Stepwise mutation of a nanobody against a cotton protein

The target was an AMP-activated protein kinase glycogen-binding domain-containing protein from cotton (Gossypium).

Target sequence: MMQIRNHPLVQKSTHYKDFHQEQKRAVMITWCFGGKRVAITGSWENWKTIEPLHSLGKDFIIIKMLPFGVYHYQFIVDELRRYAPNLPCEFDESGNAYNILDLHVFLNFVFHLDCRFIKQR

Starting nanobody, numbered sequentially along the chain: QVQLVESGGGLVQAGGSLRLSCAASGRTFSLKGMGWFRQAQGKEREFVATISLSGGSTYYTNSVKGRFTISRDDATNTVYLQMNSLKPEDTAIYYCAAATYYSPTSGRVTMTLAYWGQGTQVTVSS

Folding the sequences together gives this model.
């Protein structure tokens, strides 16, 4: 007498959805507004980690592997929280400002946030 | 390419008023929003007010609500900042900025500020 309790199709369906949700995109984030030490923090790890950017000439670069989603982030430049105005920024009525990354299904595998298009100030 | 030219700054006594103007020229068809930012000496540039160029909706930082009004002239791509009841704390260089991305949501606005003016000084004496 055969027992069918843990049907493989149920397991496959759940695993398939979980796999699709965890598919990650490479995102290159660049800071080009100066500083000696540049790091980033964001909602992707619930603001728990501060990750240094790598210096490349005058720019600072990090590559993040992120699933689809909307992320908020800030730079930490010489111990001060900053945002990059030439990238998408979210402003609220209390004066808080942070960068926002909308990593949607219509984006390419590699998403570059390049600050070299900012107008001189 | 877009050029922004601010005007209307100056010296004014506390309690007074000023009207800033920002004229956009060039390839303005790509602009979705415009706004004002300010930078006091030794401080970061901060958000003041923005306006959507499509729907005309406005957003203000709390410290200027009820005192400052942003408006636009659709025909000329010019925005204005009427600044009333000025305080010494409003002293700053005021920059016009233009966004190629502008997305308002409840209580927030998301922008990509691709173009900036040269700034105009506002000084409020006590």
């Amino acid at each position: 007498m055969m027992q069918i309790r843990n049907h493989p199709l149920v397991q496959k369906s759940t695993h398939y959805k979980d796999f699709h949700q965890e598919q990650k995109r490479a995102v290159m984030i660049t800071w080009c507004f100066g500083g000696k030490r540049v790091a980033i923090t964001g909602s992707w790890e619930n603001w728990k980690t501060i990750e240094p950017l790598h210096s490349l000439g005058k720019d600072f670069i990090i590559i993040k592997m992120l699933p689809f989603g909307v992320y908020h982030y800030q730079f930490i430049v010489d111990e001060l929280r900053r945002y990059a105005p030439n990238l998408p920024c979210e402003f609220d009525e209390s004066g808080n400002a942070y960068n926002i990354l909308d990593l949607h299904v219509f984006l390419n595998f590699v998403f570059h946030l390049d600050c070299r298009f900012i107008k001189q100030r | 390419q877009v050029q922004l030219v601010e005007s209307g700054g100056g010296l004014v006594q506390a309690g007074g008023s000023l009207r800033l103007s920002c004229a956009a020229s060039g390839r303005t068809f790509s602009l979705k929003g415009m706004g004002w930012f300010r930078q006091a000496q030794g401080k970061e540039r901060e958000f003041v007010a923005t306006i959507s160029l499509s729907g005309g909706s406005t957003y203000y930082t709390n410290s200027v609500k009820g005192r400052f009004t942003i408006s636009r002239d659709d025909a000329t791509n010019t925005v204005y900042l009427q600044m009333n009841s000025l305080k010494p704390e409003d002293t700053a260089i005021y920059y016009c900025a233009a966004a190629t991305y502008y997305s308002p949501t409840s209580g927030r606005v998301t922008m990509t500020l691709a173009y900036w003016g040269q700034g105009t000084q506002v000084t409020v004496s006590s």

All structures and binding outcomes described here were computed, and none was measured.

The first step made the mutations R108I and V109A in the binder's CDR3, and predicted binding fell sharply. Arg108 had formed a salt bridge with target Glu90, while Val109 had lain against target Phe91 and hydrogen-bonded to its backbone. Isoleucine carries no charge and alanine offers less surface, but the variant could not be placed reliably, leaving the cause uncertain.

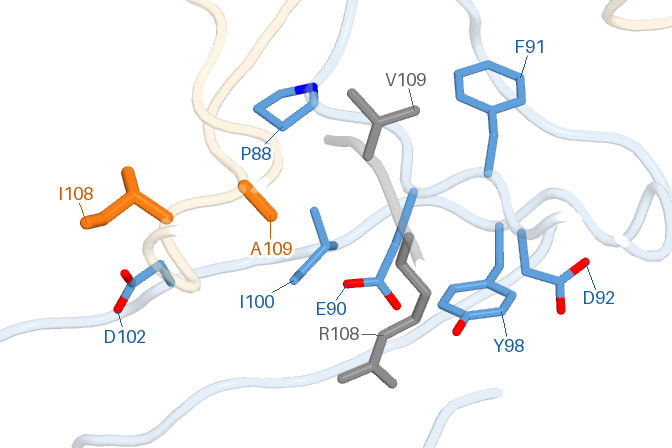
R108I and V109A are overlaid on the earlier pose near target Glu90, Phe91 and Asp92, with old side chains gray, new ones orange and target residues blue. In every panel, a dashed line is a polar contact in that particular model; the text counts only contacts that most of the models share.

Giving the starting design V109W and M111I instead brought a large loss of predicted binding. Both original residues had touched target Phe91, and Met111 had also paired its backbone with target Cys89. No dependable complex emerged. A bulky indole or a branched isoleucine may have fitted poorly around the phenylalanine ring.

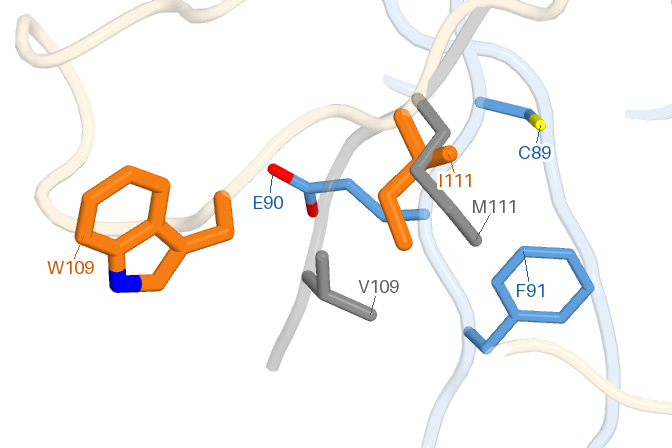
V109W and M111I are shown with target Cys89, Glu90 and Phe91.

Combining V109A with T110F pushed computed binding steeply downward, again leaving the pose undefined. Binder Thr110 had only grazed target Cys89, Glu90 and Ile100. A phenyl ring there may have been too large, or shortening Val109 may have been costly in itself.

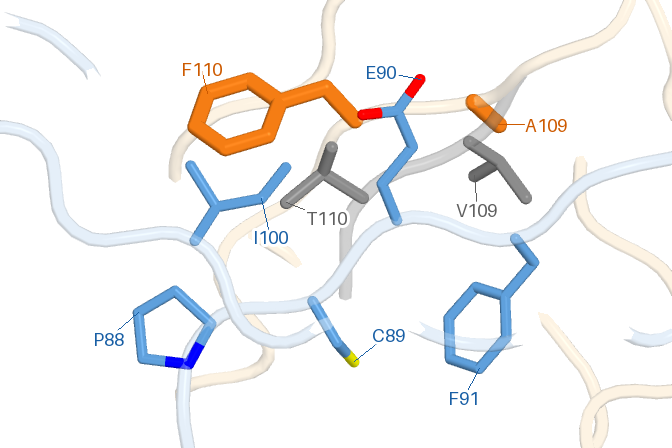
V109A and T110F are shown with target Cys89, Glu90, Phe91 and Ile100.

The variant with V109K and M111I was predicted to be a much weaker binder and had no credible pose. Lysine brought a charge to a position that had made nonpolar contact with target Phe91, although the accompanying isoleucine could also have been responsible. The starting sequence remained the best design so far.

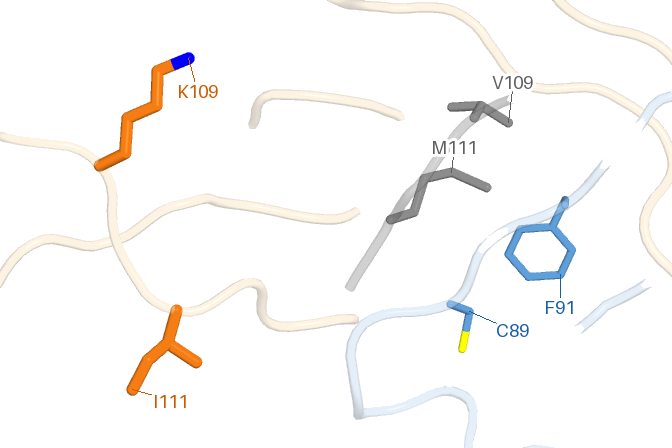
V109K and M111I are overlaid on the earlier pose beside target Cys89 and Phe91.

Upon R108S, the modelled complex formed more readily. Serine replaced the salt bridge to target Glu90 with a hydrogen bond and still lay against Glu90 and its neighbor Asp92. This acidic patch apparently did not require a positive partner here, and a small hydroxyl side chain may have been easier to accommodate. The mutation was kept.

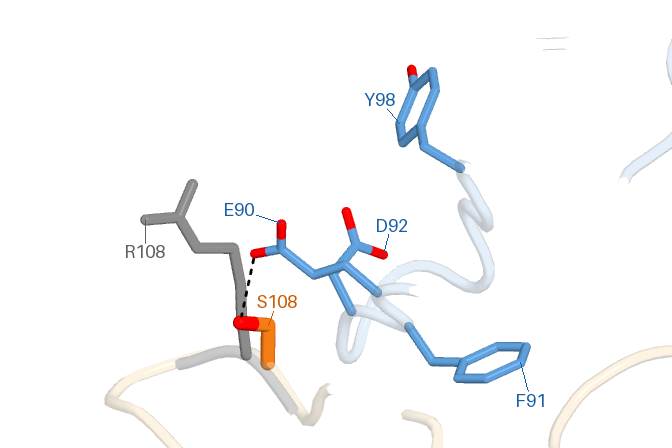
R108S is shown with target Glu90, Phe91, Asp92 and Tyr98.

With S108T and M111W, predicted binding dropped far below that of the new best design, and no reliable pose was found. Threonine preserved the hydroxyl that had bonded to target Glu90 but added a methyl branch, while tryptophan put a rigid ring system where methionine had met target Phe91. Either could have crowded the interface.

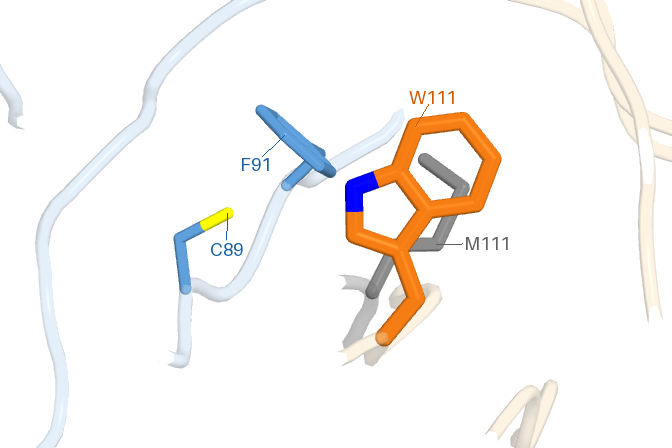
M111W is shown with target Cys89 and Phe91.

Introducing G107R improved predicted binding, and the mutation was carried forward. Gly107 had made a backbone hydrogen bond with target Glu93, whereas arginine only brushed target Asp92 and Glu93. These contacts did not explain the gain, although a positive charge near acidic residues may have helped.

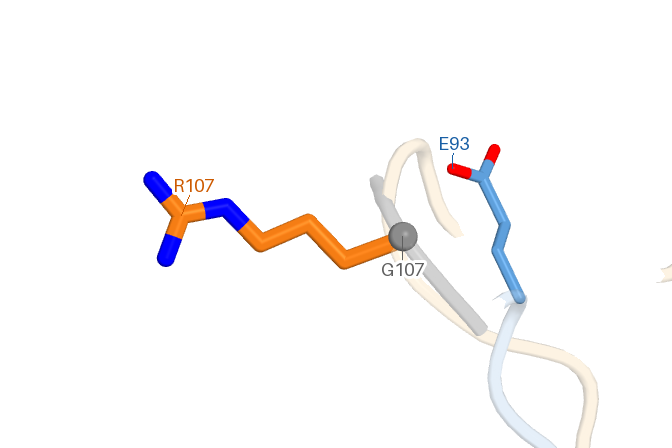
G107R is shown with target Glu93.

The pair V109Y and Y115Q drove computed binding strongly downward and left the binder without a trustworthy placement. Val109 had been bonded to the backbone of target Phe91, whereas binder Tyr115 had no persistent contact. Suspicion therefore fell more on position 109, though neither mutation was tested alone.

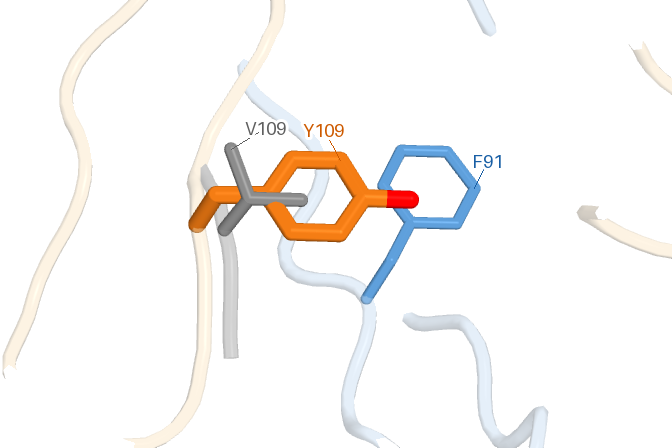
V109Y is shown with target Phe91.

A variant bearing Y59R and Y115A was a stronger binder in the prediction and became the best design so far. Tyr59, in CDR2, had rested on target Asp92 and Glu93 and bonded to the Glu93 backbone. Arg59 held no lasting contact, and Ala115 merely skimmed target Ile118.

Elsewhere, binder Arg107 settled against target Glu93 with a backbone hydrogen bond, binder Glu44 met target Tyr83, and binder Leu113 left target Phe91. The benefit may thus have been indirect, and it could not be assigned to either mutation.

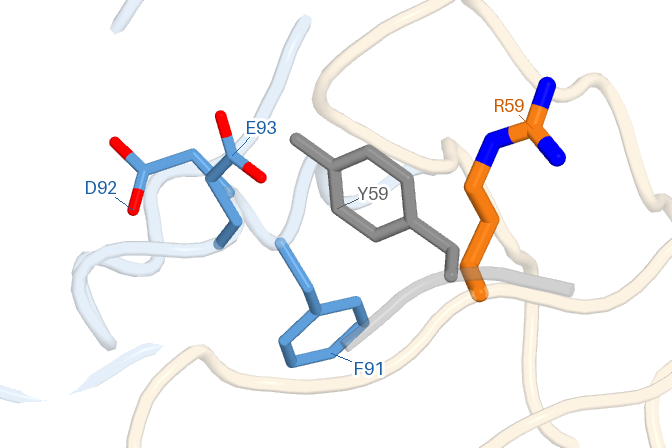
Y59R is shown with target Phe91, Asp92 and Glu93.

After R107P, the complex was predicted to form far less readily. Proline still touched target Glu93 but lost the salt bridge and backbone hydrogen bond that Arg107 had by then established. Having neither a charge nor an amide hydrogen, proline was probably a poor partner for this site. Contacts with target Tyr83 and Ile118 also lapsed, despite added packing on Glu93 and Phe91.

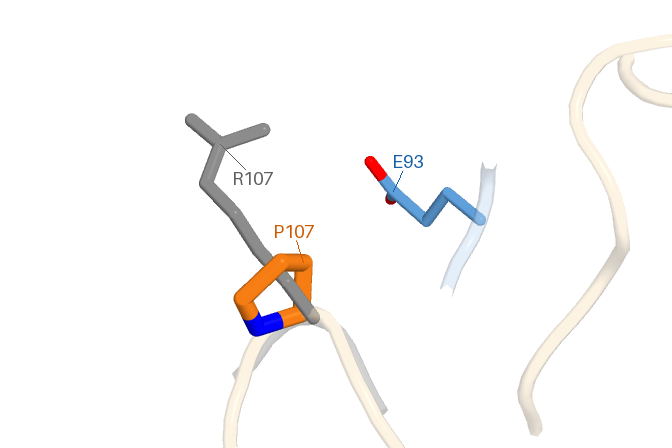
R107P is shown with target Glu93.

With K32Y, in CDR1, predicted binding went down. Neither lysine nor tyrosine contacted the target consistently, so no direct interaction accounted for the decline. Binder Trp116 lost target Ile118 while binder Leu113 regained target Phe91, suggesting a shift in how the nanobody sat.

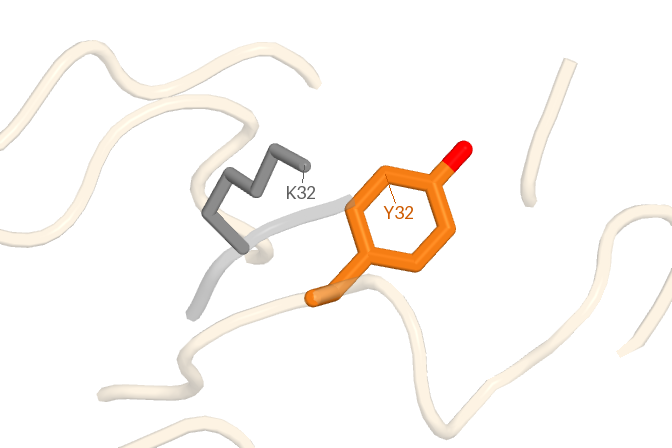
K32Y is shown with no target residue near enough to be drawn.

Adopting T110V and T112M improved modelled binding, and both were retained. Position 110 moved from target Cys89 and Ile100 to Glu90, and position 112 from target Asn86 and Leu87 to Leu87 and Pro88. Valine is a nonpolar near-match for threonine in shape, and methionine plausibly suited the greasy leucine and proline surface. Their separate contributions remained unknown.

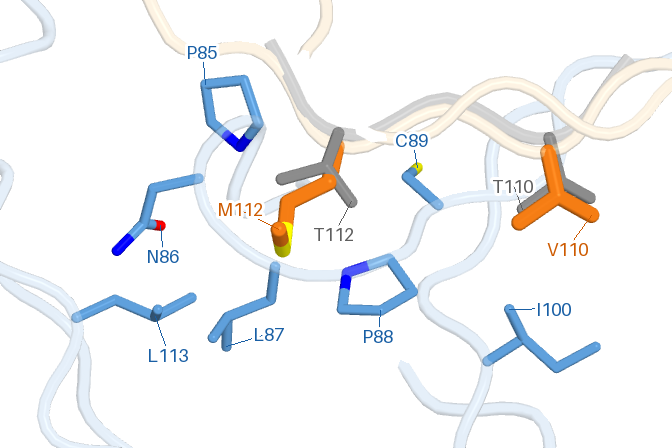
T110V and T112M are shown with target Asn86, Leu87, Pro88, Cys89 and Ile100.

Together, S108N and A114G sent predicted binding far lower. Asparagine kept the hydrogen bond to target Glu90 and also reached target Phe91, while glycine gave up a faint contact with target Ile118. Binder Arg107 lost its backbone bond to target Glu93, although binder Lys65 and Val109 gained packing. The larger asparagine or the more flexible glycine may have unsettled the loop.

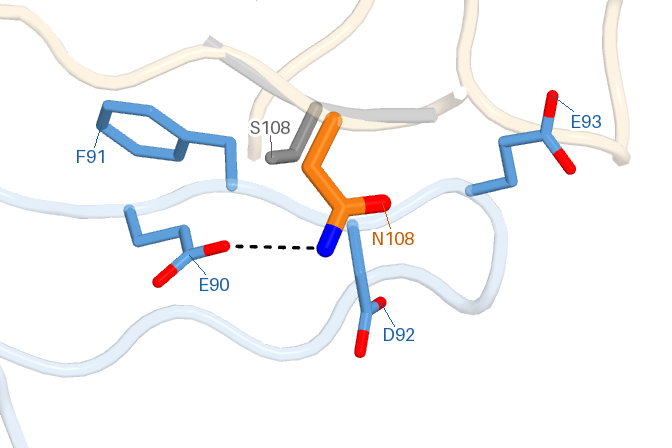
S108N is shown with target Glu90, Phe91, Asp92 and Glu93.

The V110M and L113H variant was computed to bind much more weakly. Met110 added contact with target Ile100, but His113 lay against target Phe91 and lost leucine's packing and backbone bond with target Pro85. Binder Met112 also left target Leu87. Losing the hold on this end of the segment probably outweighed the new contacts.

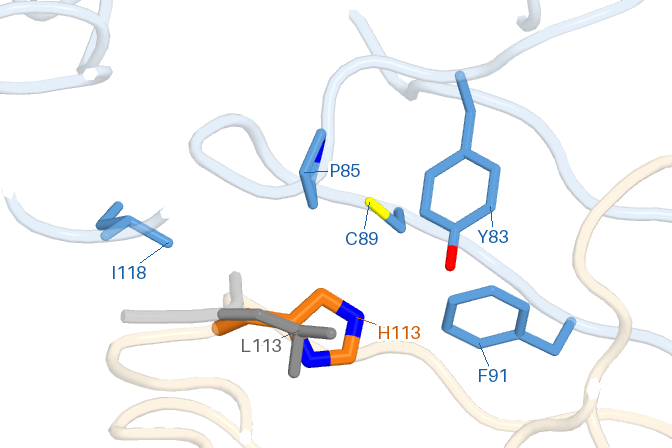
L113H is shown with target Tyr83, Pro85, Cys89, Phe91 and Ile118.

Upon R107K, the modelled complex formed about as readily as before, and arginine was retained. Lysine preserved the packing and backbone bond with target Glu93 without the salt bridge, while binder Arg45 came near the like-charged target Arg121. Set beside the proline result, this suggested that the backbone bond mattered more than the salt bridge.

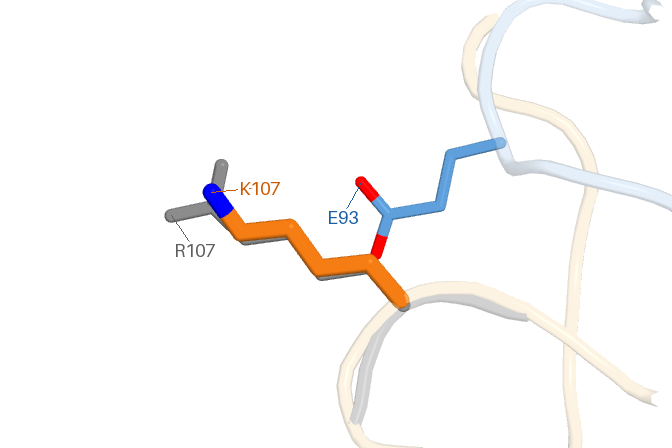
R107K is shown with target Glu93.

With S108W and A115I, predicted binding fell heavily and no convincing pose remained. Tryptophan replaced the small serine that had fitted against target Glu90 and Asp92, while isoleucine enlarged a residue that only lightly touched target Phe117 and Ile118. Excess bulk was a plausible cause at either site.

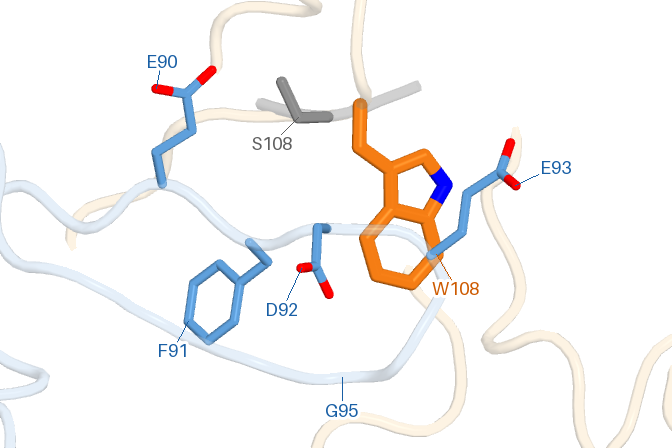
S108W is shown with target Glu90, Phe91, Asp92 and Glu93.

Introducing L113Y alone produced a large predicted loss of binding, with the binder's position left unresolved. Leucine had packed against target Pro85 and bonded to its backbone. As with histidine, an aromatic ring with a polar group seemed a poor substitute for an aliphatic side chain here.

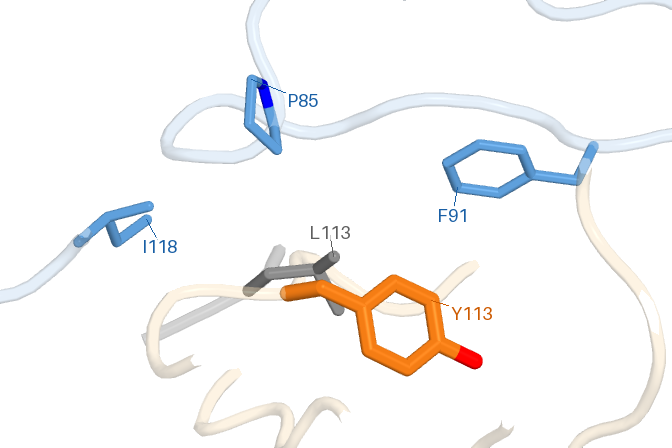
L113Y is overlaid on the earlier pose near target Pro85, Phe91 and Ile118.

The best design overall carried Y59R, G107R, R108S, T110V, T112M and Y115A. It was predicted to bind far better than the starting nanobody, with a confidently modelled interface.

Final sequence: QVQLVESGGGLVQAGGSLRLSCAASGRTFSLKGMGWFRQAQGKEREFVATISLSGGSTRYTNSVKGRFTISRDDATNTVYLQMNSLKPEDTAIYYCAAATYYSPTSRSVVMMLAAWGQGTQVTVSS

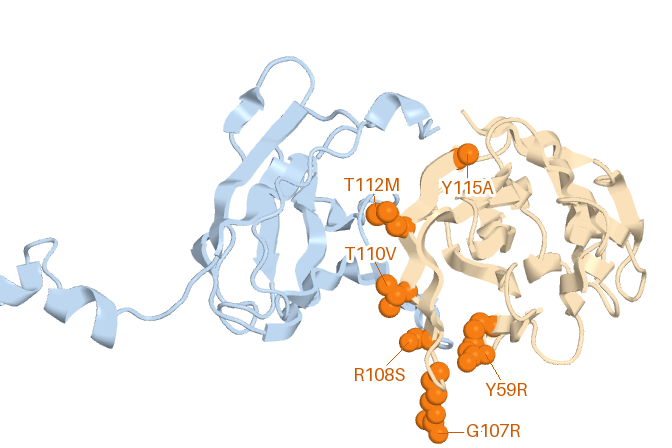
The final complex is shown with the target pale blue, the binder pale orange and side chains that differ from the start as orange spheres.

The predictions favor a CDR3 that runs along the target from Pro85 to Glu93, with binder positions 107, 109, 111 and 113 bonded backbone to backbone with target Glu93, Phe91, Cys89 and Pro85, respectively. The binder's framework supports this arrangement: Phe37 and Phe47 join Met111 around target Phe91, Thr61, Asn62 and Lys65 engage target Glu93, Glu44 pairs with target Arg82, and Trp116 rests on target Pro85.

On the binder, the preferred side chains are arginine or lysine at 107, a small polar serine at 108, and nonpolar, nonaromatic residues from 109 to 113, namely Val109, Val110, Met111, Met112 and Leu113. The combination of Arg59 and Ala115 is also favored, as is keeping Lys32. The clearest substitutions to avoid are proline at 107 and tyrosine at 113. Every variant that replaced Val109 or Met111, or enlarged Ser108, also fared much worse in the predictions, although each carried a second mutation.